Nanobody substitutions against primosomal replication protein N

A lone tryptophan marked the site that a nanobody was modelled to cover on primosomal replication protein N from a Gammaproteobacteria bacterium. It lay in a strand, sharing the site with polar and charged strand residues, a loop with consecutive prolines, and a C-terminal tail of hydrophobic and acidic side chains. Every complex described here was modelled, and every outcome was predicted from those models rather than measured.

Target sequence: MVVNPGNGGQPDNQLVLTGQLLKSAEVRTTPAGIPIARFVIAHQSRRSEAGQVRDVECRMSVVASGQALSAAVRQQPPGTWLKVTGFLSRAGYRAPDLRVALHALKIETVEIPVE

Starting nanobody: QVQLQESGGGLVQAGGSLRLSCAASGTRLSWLTVGWYRQAPGKEREFVATINIEGDTNYADSVKGRFTISRDNAKNTVYLQMNSLKPEDTAVYYCAVVKYTNATSPADVAYWGQGTQVTVSS

Predicted complex (target, then binder):
């Protein structure tokens, strides 16, 4: 059972994704002094769908807002394995509706996944 | 469990060539940054080359232009082509999975192979 205690009764919007940091995170500070890190993780895994095993991959844009989350990724070199928990939102005001970013609530460095 | 097995080592005269292979089980090398390290007698392991998931390569200065790292995803195998070999290339060569793309320190290796001896005679 998945619980969203900080959701306040809102509809579910939760994604957990593990992948490799492709390039160093870009960090910029808002006029209010809030650091925002933007980066991409590359996910690869093997999945069973309809009884067939296949390789799956995707690249996900991640936004990490605030001092703690931006610091967690800022010093990580490309290739670092990260587990990101968060929610999806449209990638930006002018982005196509289907382009999304993962807004991080938690970022963990993890060991290289092995079978 | 990740297992890495090197092959292709041996005795070769200076100026010769060898190709090392690293076969893996328990993982897919196309999903990982893979490298080669070497250890000469009485010395610490040193970085030789890496290849990342996008195919970008990085080489130690001492081998640049002579060694080429490559990957065959169908065979789950990474290669090190070693040309213009010199006596100072004599070492045990190790395949490695590294923790991040531009890792060069042995401390940044997650998994080591068994090693294969390369001996370059004068």
């Amino acid at each position: 059972m998945v619980v969203n205690p900080g959701n306040g009764g809102q509809p579910d919007n939760q994604l957990v994704l593990t992948g490799q940091l492709l390039k160093s995170a870009e960090v910029r500070t808002t006029p209010a002094g809030i650091p925002i890190a933007r980066f991409v993780i590359a996910h690869q895994s093997r999945r069973s769908e309809a009884g067939q095993v296949r390789d799956v991959e995707c690249r996900m844009s991640v936004v990490a807002s605030g001092q703690a989350l931006s610091a967690a990724v800022r010093q990580q070199p490309p290739g670092t394995w990260l587990k990101v928990t968060g929610f999806l939102s449209r990638a930006g005001y002018r982005a196509p509706d289907l382009r999304v970013a993962l807004h991080a609530l938690k970022i963990e460095t993890v060991e290289i996944p092995v079978e | 469990q990740v297992q890495l097995q090197e092959s292709g080592g041996g005795l070769v005269q200076a100026g010769g060539s060898l190709r090392l292979s690293c076969a893996a089980s328990g993982t897919r090398l196309s999903w990982l940054t893979v490298g080669w390290y070497r250890q000469a007698p009485g010395k610490e392991r040193e970085f030789v080359a890496t290849i990342n998931i996008e195919g970008d390569t990085n080489y130690a200065d001492s081998v640049k232009g002579r060694f080429t790292i490559s990957r065959d995803n169908a065979k789950n195998t990474v290669y090190l082509q070693m040309n213009s070999l010199k006596p100072e290339d004599t070492a045990v060569y190790y395949c490695a999975v590294v923790k991040y793309t531009n890792a060069t320190s042995p401390a940044d290796v997650a998994y080591w192979g068994q090693g294969t001896q390369v001996t370059v005679s004068s």

Numbering is sequential along each chain and follows no antibody scheme. Residues belong to the nanobody unless assigned to the target.

At the start, CDR1 laid Trp31 across target Gln44, Ser45, Arg46 and Asp55, while Gly26 made a backbone hydrogen bond with target Glu115. CDR2 reached target Gln20 and Arg59. CDR3 covered the target's Pro77–Gly79 loop and, along with framework Val2, met target Val114 in the tail. Each round altered the best design so far, the incumbent, and was judged against it.

Round 1. The substitutions were Glu54→Trp + Val97→Trp + Lys99→Asn + Thr101→Ile. In CDR2, Glu54 had formed a salt bridge with target Arg59. In CDR3, Val97 and Lys99 had grazed target Ile112, and Thr101 had rested on target Pro78, hydrogen-bonded backbone to backbone. Predicted binding was greatly reduced, and the variant could not be placed reliably. Losing the salt bridge or adding bulky indole rings may have disrupted the fit, but no single substitution could be blamed.

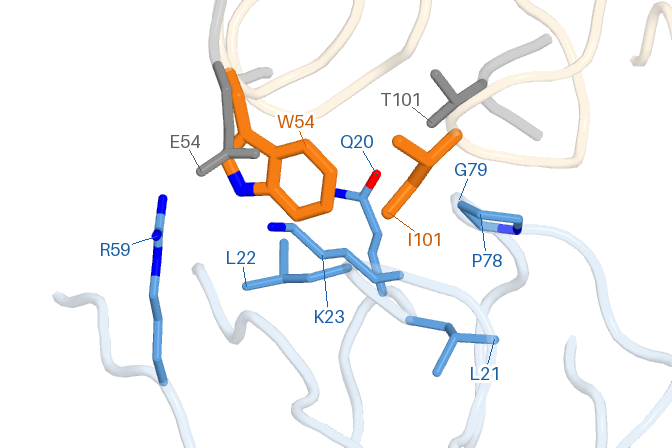
Glu54→Trp and Thr101→Ile are laid onto the incumbent's pose, with old side chains gray, new ones orange, and target residues including Arg59 and Pro78 blue. The close-ups each come from a single predicted structure, whose polar contacts are dashed; the description keeps to bonds found in a majority of the models.

Round 2. Arg28→Lys + Ile53→Ser + Thr101→Met altered each CDR. Arg28 had paired with target Asp55 while lying near the positive target Arg46, Ile53 had leaned on target Gln20, and Thr101 had held target Pro78. The variant scored below the incumbent. Lys28 kept the same charged neighbours, Ser53 hydrogen-bonded to target Gln20, and Met101 spread onto target Gln20, Leu22 and Gly79. However, Trp31 lost its backbone hydrogen bond to target Gln20, Tyr100 left target Gly79, and Tyr111 left target Val114. The local gains apparently cost more elsewhere than they were worth.

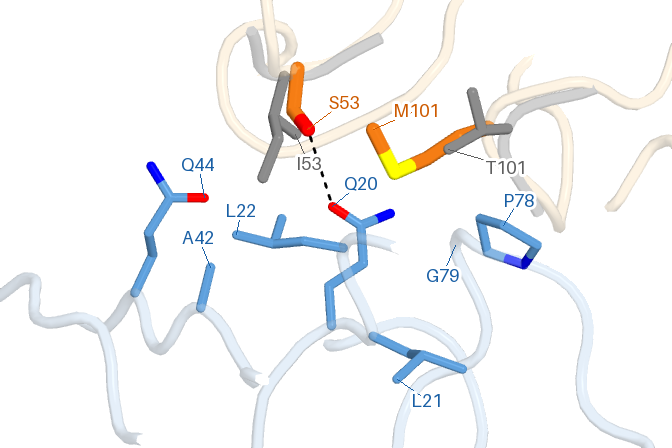
Thr101→Met and Ile53→Ser are shown with target Gln20, Leu22, Pro78 and Gly79.

Round 3. Tyr111→Arg replaced a CDR3 ring that had lain against target Val114. Predicted binding was improved, and the variant became the incumbent. Arg111 kept that contact, while Arg28, Ile53 and Val97 gained packing against target Asp55, Leu22 and Ile112, respectively. Arginine offers a hydrocarbon stem and a charge that could suit the acidic tail, but it formed no salt bridge, so a closer overall fit in this particular design seemed the likelier cause.

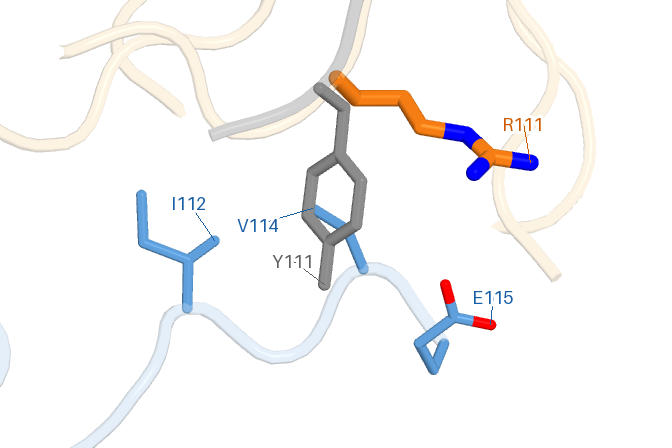
Tyr111→Arg is shown with target Ile112, Val114 and Glu115.

Round 4. Next came Thr33→Asn + Ile53→Leu + Tyr100→His + Ala110→Asp. Thr33 in CDR1 had brushed target Gln20, and Ile53 had covered target Gln20 and Leu22. In CDR3, Tyr100 had rested on target Pro77 and Gly79, and Ala110 on target Ile112. The variant ranked far lower and yielded no dependable binding geometry. A carboxylate beside a hydrophobic isoleucine was one plausible cost, and a smaller, more polar ring on the proline loop another.

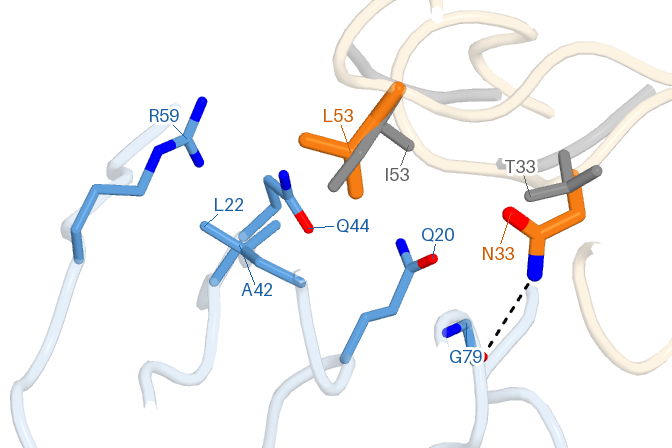
Ile53→Leu and Thr33→Asn appear with target Gln20, Leu22 and Gln44.

Round 5. Lys99→Arg exchanged one long, positive CDR3 side chain for another where it met target Ile112. Predicted binding was essentially unchanged, and the incumbent stayed. Arg99 preserved that packing, although Val97 came off target Ile112, Tyr100 came off target Gly79, and the Thr101 side chain lost its hydrogen bond to the backbone of target Pro78. The two residues appeared interchangeable here.

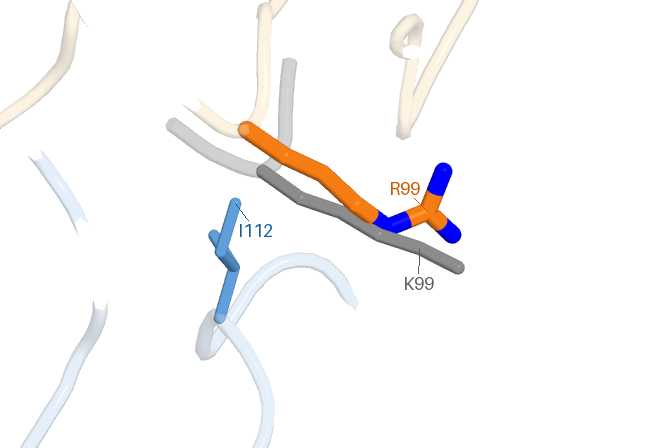
Lys99→Arg is shown beside target Ile112.

Round 6. Arg28→His + Trp31→Phe + Thr101→Val changed CDR1 and CDR3. Arg28 had been salt-bridged to target Asp55, Trp31 had covered target Gln44, Ser45 and Asp55, and Thr101 had hydrogen-bonded to target Pro78. Predicted affinity was far lower, with no trustworthy pose to inspect. Phenylalanine offers less surface than tryptophan and valine lacks threonine's hydroxyl, either of which might have mattered, as might the loss of the arginine.

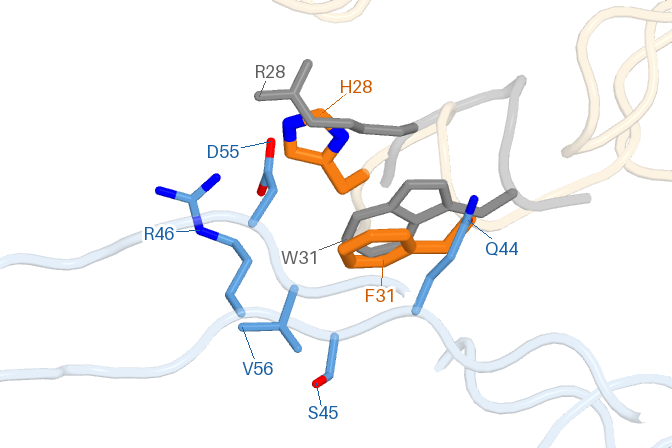
Trp31→Phe and Arg28→His appear with target Gln44, Ser45, Arg46 and Asp55.

Round 7. Arg28→Thr + Lys99→Arg + Thr101→Asp followed. Arg28 had sat by target Asp55 and Arg46, Lys99 against target Ile112, and Thr101 on target Pro78. The variant scored above the incumbent, and all three substitutions were carried forward. Thr28 gave up the salt bridge and only skimmed target Arg46, while Arg99 stayed on target Ile112. Asp101 kept the backbone hydrogen bond and extended its packing to target Gly79. Relief of like-charge repulsion or a closer fit on the loop could have helped, but neither was isolated.

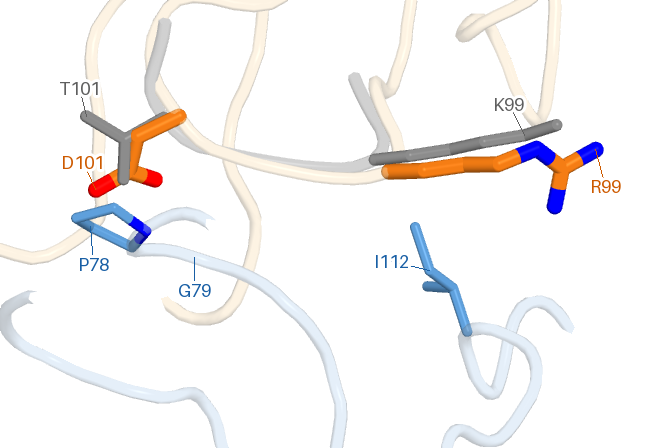
Lys99→Arg and Thr101→Asp are shown with target Pro78, Gly79 and Ile112.

Round 8. Arg111→Tyr restored the original residue where the arginine by now made only glancing contact with target Val114. The variant ranked about level and was not adopted. Tyr111 settled onto that valine and Thr28 gained a hydrogen bond to target Glu115, but Val97 and Arg99 withdrew from target Ile112. These shifts may have cancelled, and arginine's earlier advantage seemed to depend on the surrounding sequence.

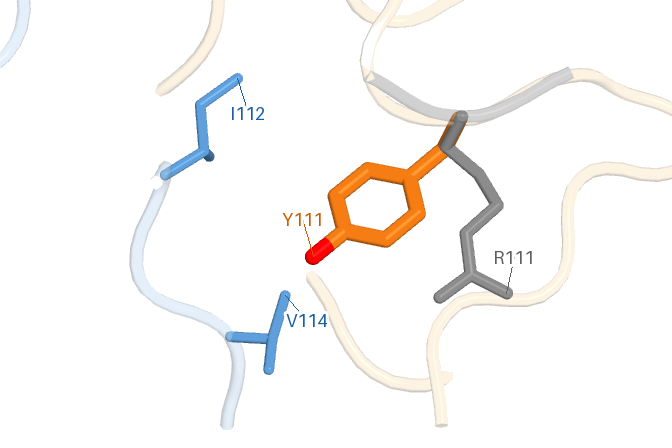
Arg111→Tyr appears with target Ile112 and Val114.

Round 9. The substitutions were Trp31→Phe + Asp101→Gly + Ala110→Leu + Arg111→Tyr. Trp31 had spanned target Gln44 to Arg46 and Asp55, and Asp101 had held target Pro78 and Gly79. Ala110 and Arg111 had lightly touched target Ile112 and Val114, respectively. The set was predicted to weaken binding severely, and the pose became uncertain. Since Tyr111 alone had been neutral, suspicion fell on the smaller ring at 31, the flexible glycine or the bulkier leucine.

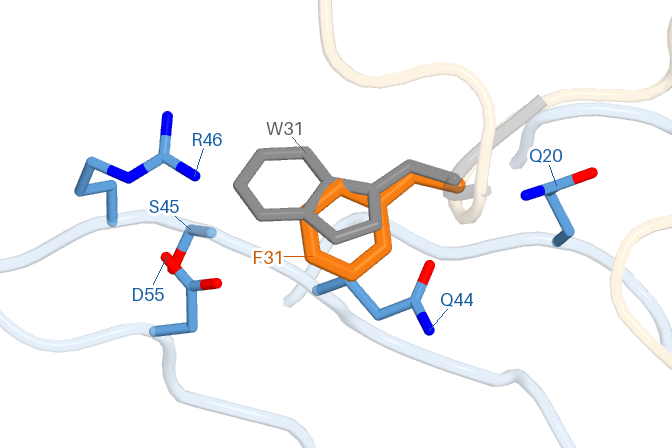
Trp31→Phe is laid onto the incumbent's pose with target Gln20, Gln44, Arg46 and Asp55.

Round 10. Tyr100→Trp + Asp101→Asn + Arg111→Leu stayed within CDR3. Tyr100 and Asp101 had covered the target's Pro77–Gly79 loop, and Arg111 had grazed target Val114. Predicted binding was reduced. Trp100 reached the same partners as tyrosine, Leu111 packed against target Val114, and Asn101 kept its backbone hydrogen bond but left target Gly79. The larger ring thus gained no new partner, though the contacts did not clearly explain the decline.

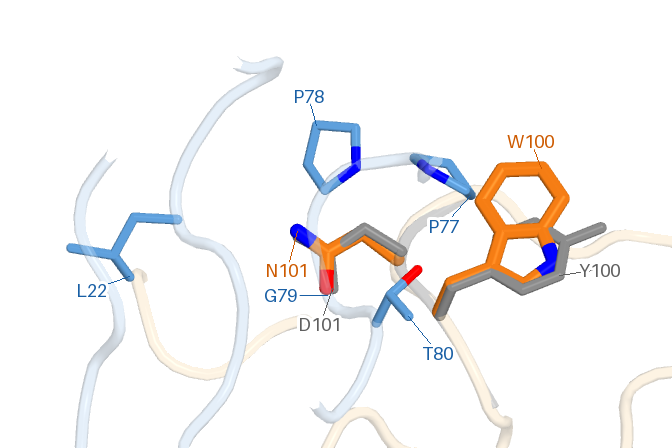
Tyr100→Trp and Asp101→Asn are shown with target Pro77, Pro78 and Gly79.

Round 11. Ser30→Leu enlarged a CDR1 residue that had only just reached target Gln44. The variant scored far below the incumbent. Leu30 found no lasting partner, and nearby Leu32 lost the packing it had by then acquired against target Trp81, the site's tryptophan. A small polar residue at 30 may have supported the shape of CDR1, which would explain how so marginal a contact position could matter so much.

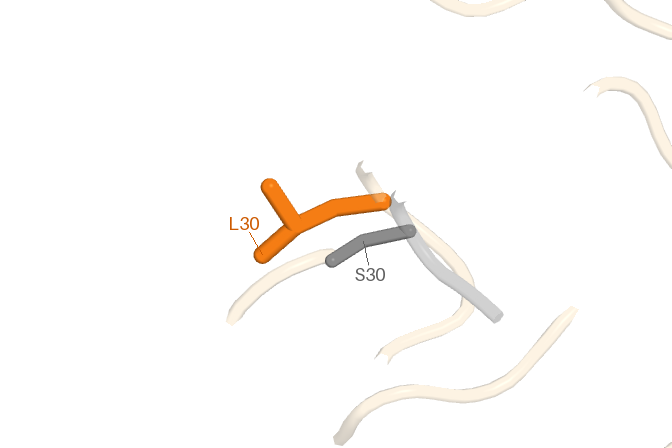
Ser30→Leu is shown with no target residue close enough to be drawn.

Round 12. Gly26→Ala + Leu32→Ile + Val98→Leu + Tyr100→Phe made chemically modest changes in CDR1 and CDR3. Gly26 no longer had a stable contact, Leu32 had lain on target Trp81, Val98 had brushed target Ile112, and Tyr100 had covered target Pro77 and Gly79. Predicted affinity was much lower, and no reliable complex emerged. Altered branching or the missing tyrosine hydroxyl might have disturbed the loops, but the cause remained unresolved.

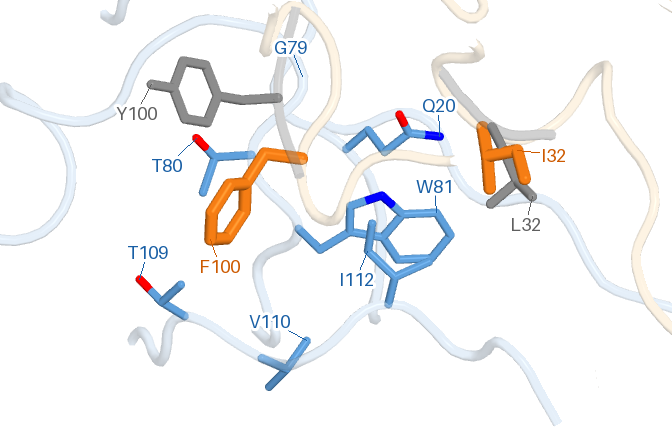
Tyr100→Phe and Leu32→Ile are laid onto the incumbent's pose with target Gly79, Trp81 and Ile112.

Round 13. Thr27→Gly + Trp31→Ile + Tyr100→His came next. Thr27 in CDR1 had lacked a steady partner, whereas Trp31 had covered the target's strands and Tyr100 its proline loop. The variant ranked far lower. Ile31 retained only target Gln44, His100 retained only target Pro77, and Leu32 left target Trp81. New contacts did not compensate, including a backbone hydrogen bond from Val2 to target Val114 and a salt bridge from Arg111 to target Glu115. Lost aromatic coverage was a likely contributor.

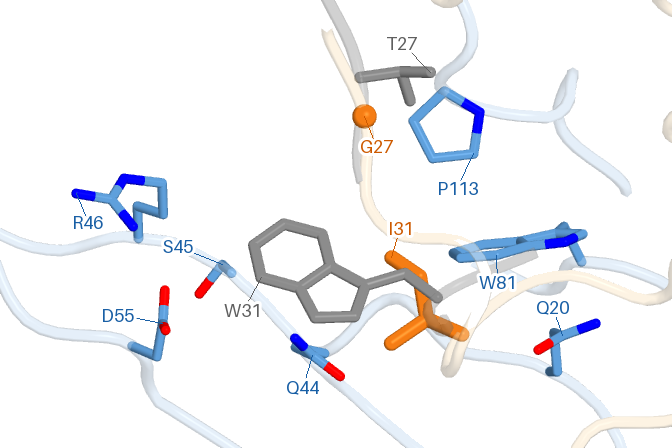
Trp31→Ile and Thr27→Gly appear with target Gln44, Arg46, Asp55 and Trp81.

Round 14. Arg99→Ser shortened the CDR3 side chain that had leaned on target Ile112. Predicted binding was sharply reduced, and the nanobody could not be positioned with confidence. That packing alone was a poor explanation, since it had vanished harmlessly in round 8. As lysine had also served, length or positive charge probably mattered, perhaps in supporting CDR3.

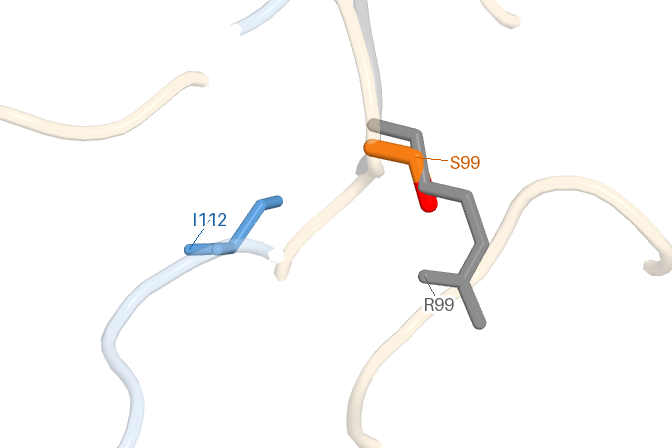
Arg99→Ser is laid onto the incumbent's pose beside target Ile112.

Round 15. The set was Thr28→Arg + Thr33→Val + Asp101→Asn + Arg111→Tyr. Thr28, Thr33 and Arg111 had skimmed target Arg46, Gln20 and Val114, respectively, and Asp101 had held target Pro78 and Gly79. Predicted affinity was about the same, so the incumbent remained. Arg28 regained its salt bridge to target Asp55, along with its proximity to target Arg46, and Tyr111 packed against target Val114. Val33 remained peripheral, Asn101 left target Gly79, and packing was lost on target Trp81 and Ile112. Gains and losses apparently balanced, which also suggested that Asn101 alone did not explain round 10.

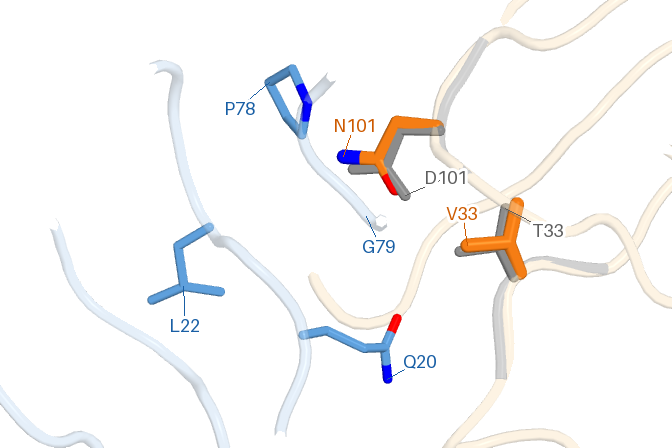
Asp101→Asn and Thr33→Val are shown with target Gln20, Leu22, Pro78 and Gly79.

Round 16. Gly26→Met + Thr27→Leu + Glu54→Gln + Arg111→Tyr involved every CDR. Gly26 and Thr27 had no persistent partners, Glu54 had rested on target Leu22 and paired with target Arg59, and Arg111 had grazed target Val114. The combination was predicted to strengthen binding and became the incumbent. Met26 bonded backbone to backbone with target Glu115, and Leu27 brushed the tail. Thr28 hydrogen-bonded to target Glu115 through both backbone and side chain. Gln54 traded the salt bridge for a hydrogen bond to the backbone of target Leu22. Tyr111 covered target Val114 and Ile112, the latter vacated by Arg99. Firmer attachment to the tail plausibly drove the gain, though no substitution could take sole credit.

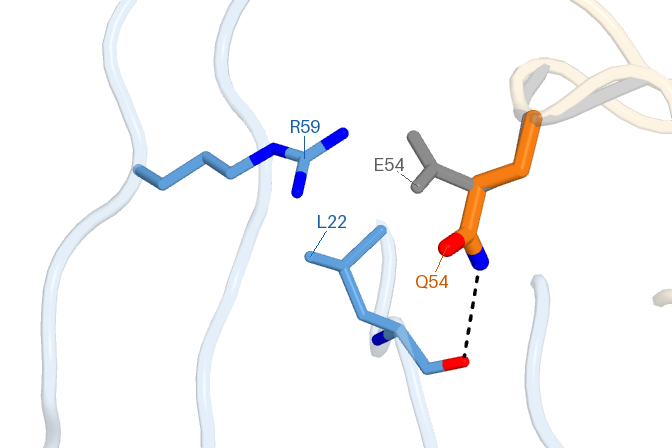
Glu54→Gln is shown with target Leu22 and Arg59.

Round 17. Thr28→Ser removed a methyl group from the CDR1 residue that had hydrogen-bonded to target Arg46 and Glu115. The variant scored below the incumbent. Despite keeping a hydroxyl, Ser28 lost those bonds and merely skimmed target Arg46. Threonine's branch probably helped hold the hydroxyl toward its partners.

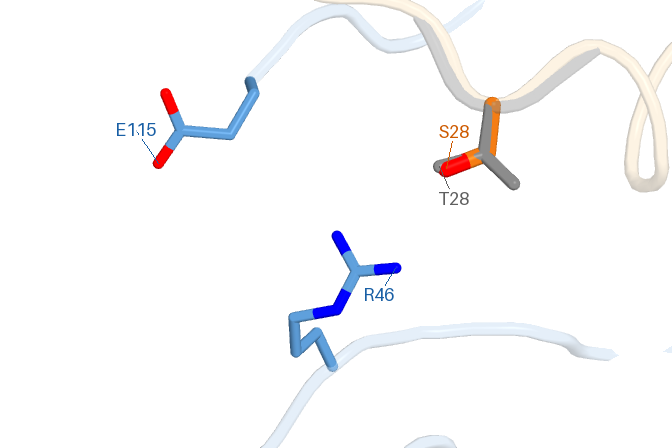
Thr28→Ser appears with target Arg46 and Glu115.

Round 18. Leu32→Met + Ile53→Leu + Val98→Phe + Asp101→Lys followed. Leu32 had rested on target Trp81, Ile53 on target Gln20, and Asp101 on target Pro78 and Gly79, while Val98 had brushed target Ile112. Predicted binding was greatly reduced. Leu53 and Phe98 kept similar contacts, and Lys101 left target Gly79 and bonded to the backbone of target Leu22. Met32 moved to target Ile112, Trp31 shifted from target Arg46 toward target Trp81 and Pro113, and Thr28 lost its bonds to target Glu115. This rearrangement of CDR1 was a plausible cause.

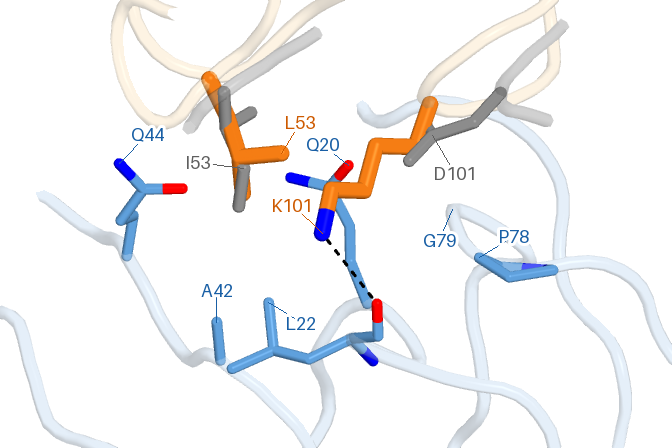
Asp101→Lys and Ile53→Leu are shown with target Gln20, Leu22, Pro78 and Gly79.

The best design was the one from round 16, which ranked far higher than the start and had a confidently predicted interface. It carried Gly26→Met + Thr27→Leu + Arg28→Thr + Glu54→Gln + Lys99→Arg + Thr101→Asp, with position 111 back at tyrosine.

Final nanobody: QVQLQESGGGLVQAGGSLRLSCAASMLTLSWLTVGWYRQAPGKEREFVATINIQGDTNYADSVKGRFTISRDNAKNTVYLQMNSLKPEDTAVYYCAVVRYDNATSPADVAYWGQGTQVTVSS

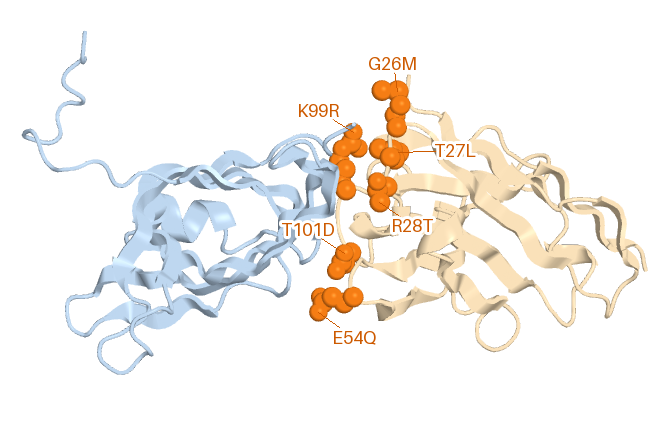
The whole final complex shows the target in pale blue, the nanobody in pale orange, and side chains that differ from the start as orange spheres.

On the target's strands, the predictions favored a broad Trp31 across target Gln44, Ser45, Arg46 and Asp55, with aliphatic Leu32 on target Trp81 and Ile53 on target Gln20. On the proline loop, they favored Tyr100 and a backbone hydrogen bond from position 101 to target Pro78, with compact polar threonine, aspartate or asparagine tolerated there. Every replacement at 31, 32, 53 or 100 ranked lower, although always alongside other substitutions.

At the target's tail, the predictions favored Thr28 and the backbone of position 26 bonding to target Glu115, with Val2, Ala110 and Tyr111 covering target Ile112 and Val114. Arginine also served at 111, glutamine could bond to target Leu22 from position 54, and the starting salt bridges were dispensable. Position 99 was best kept long and positive, and position 30 small. The clearest things to avoid, each predicted to weaken binding on its own, were leucine at 30, serine at 99 and, less severely, serine at 28.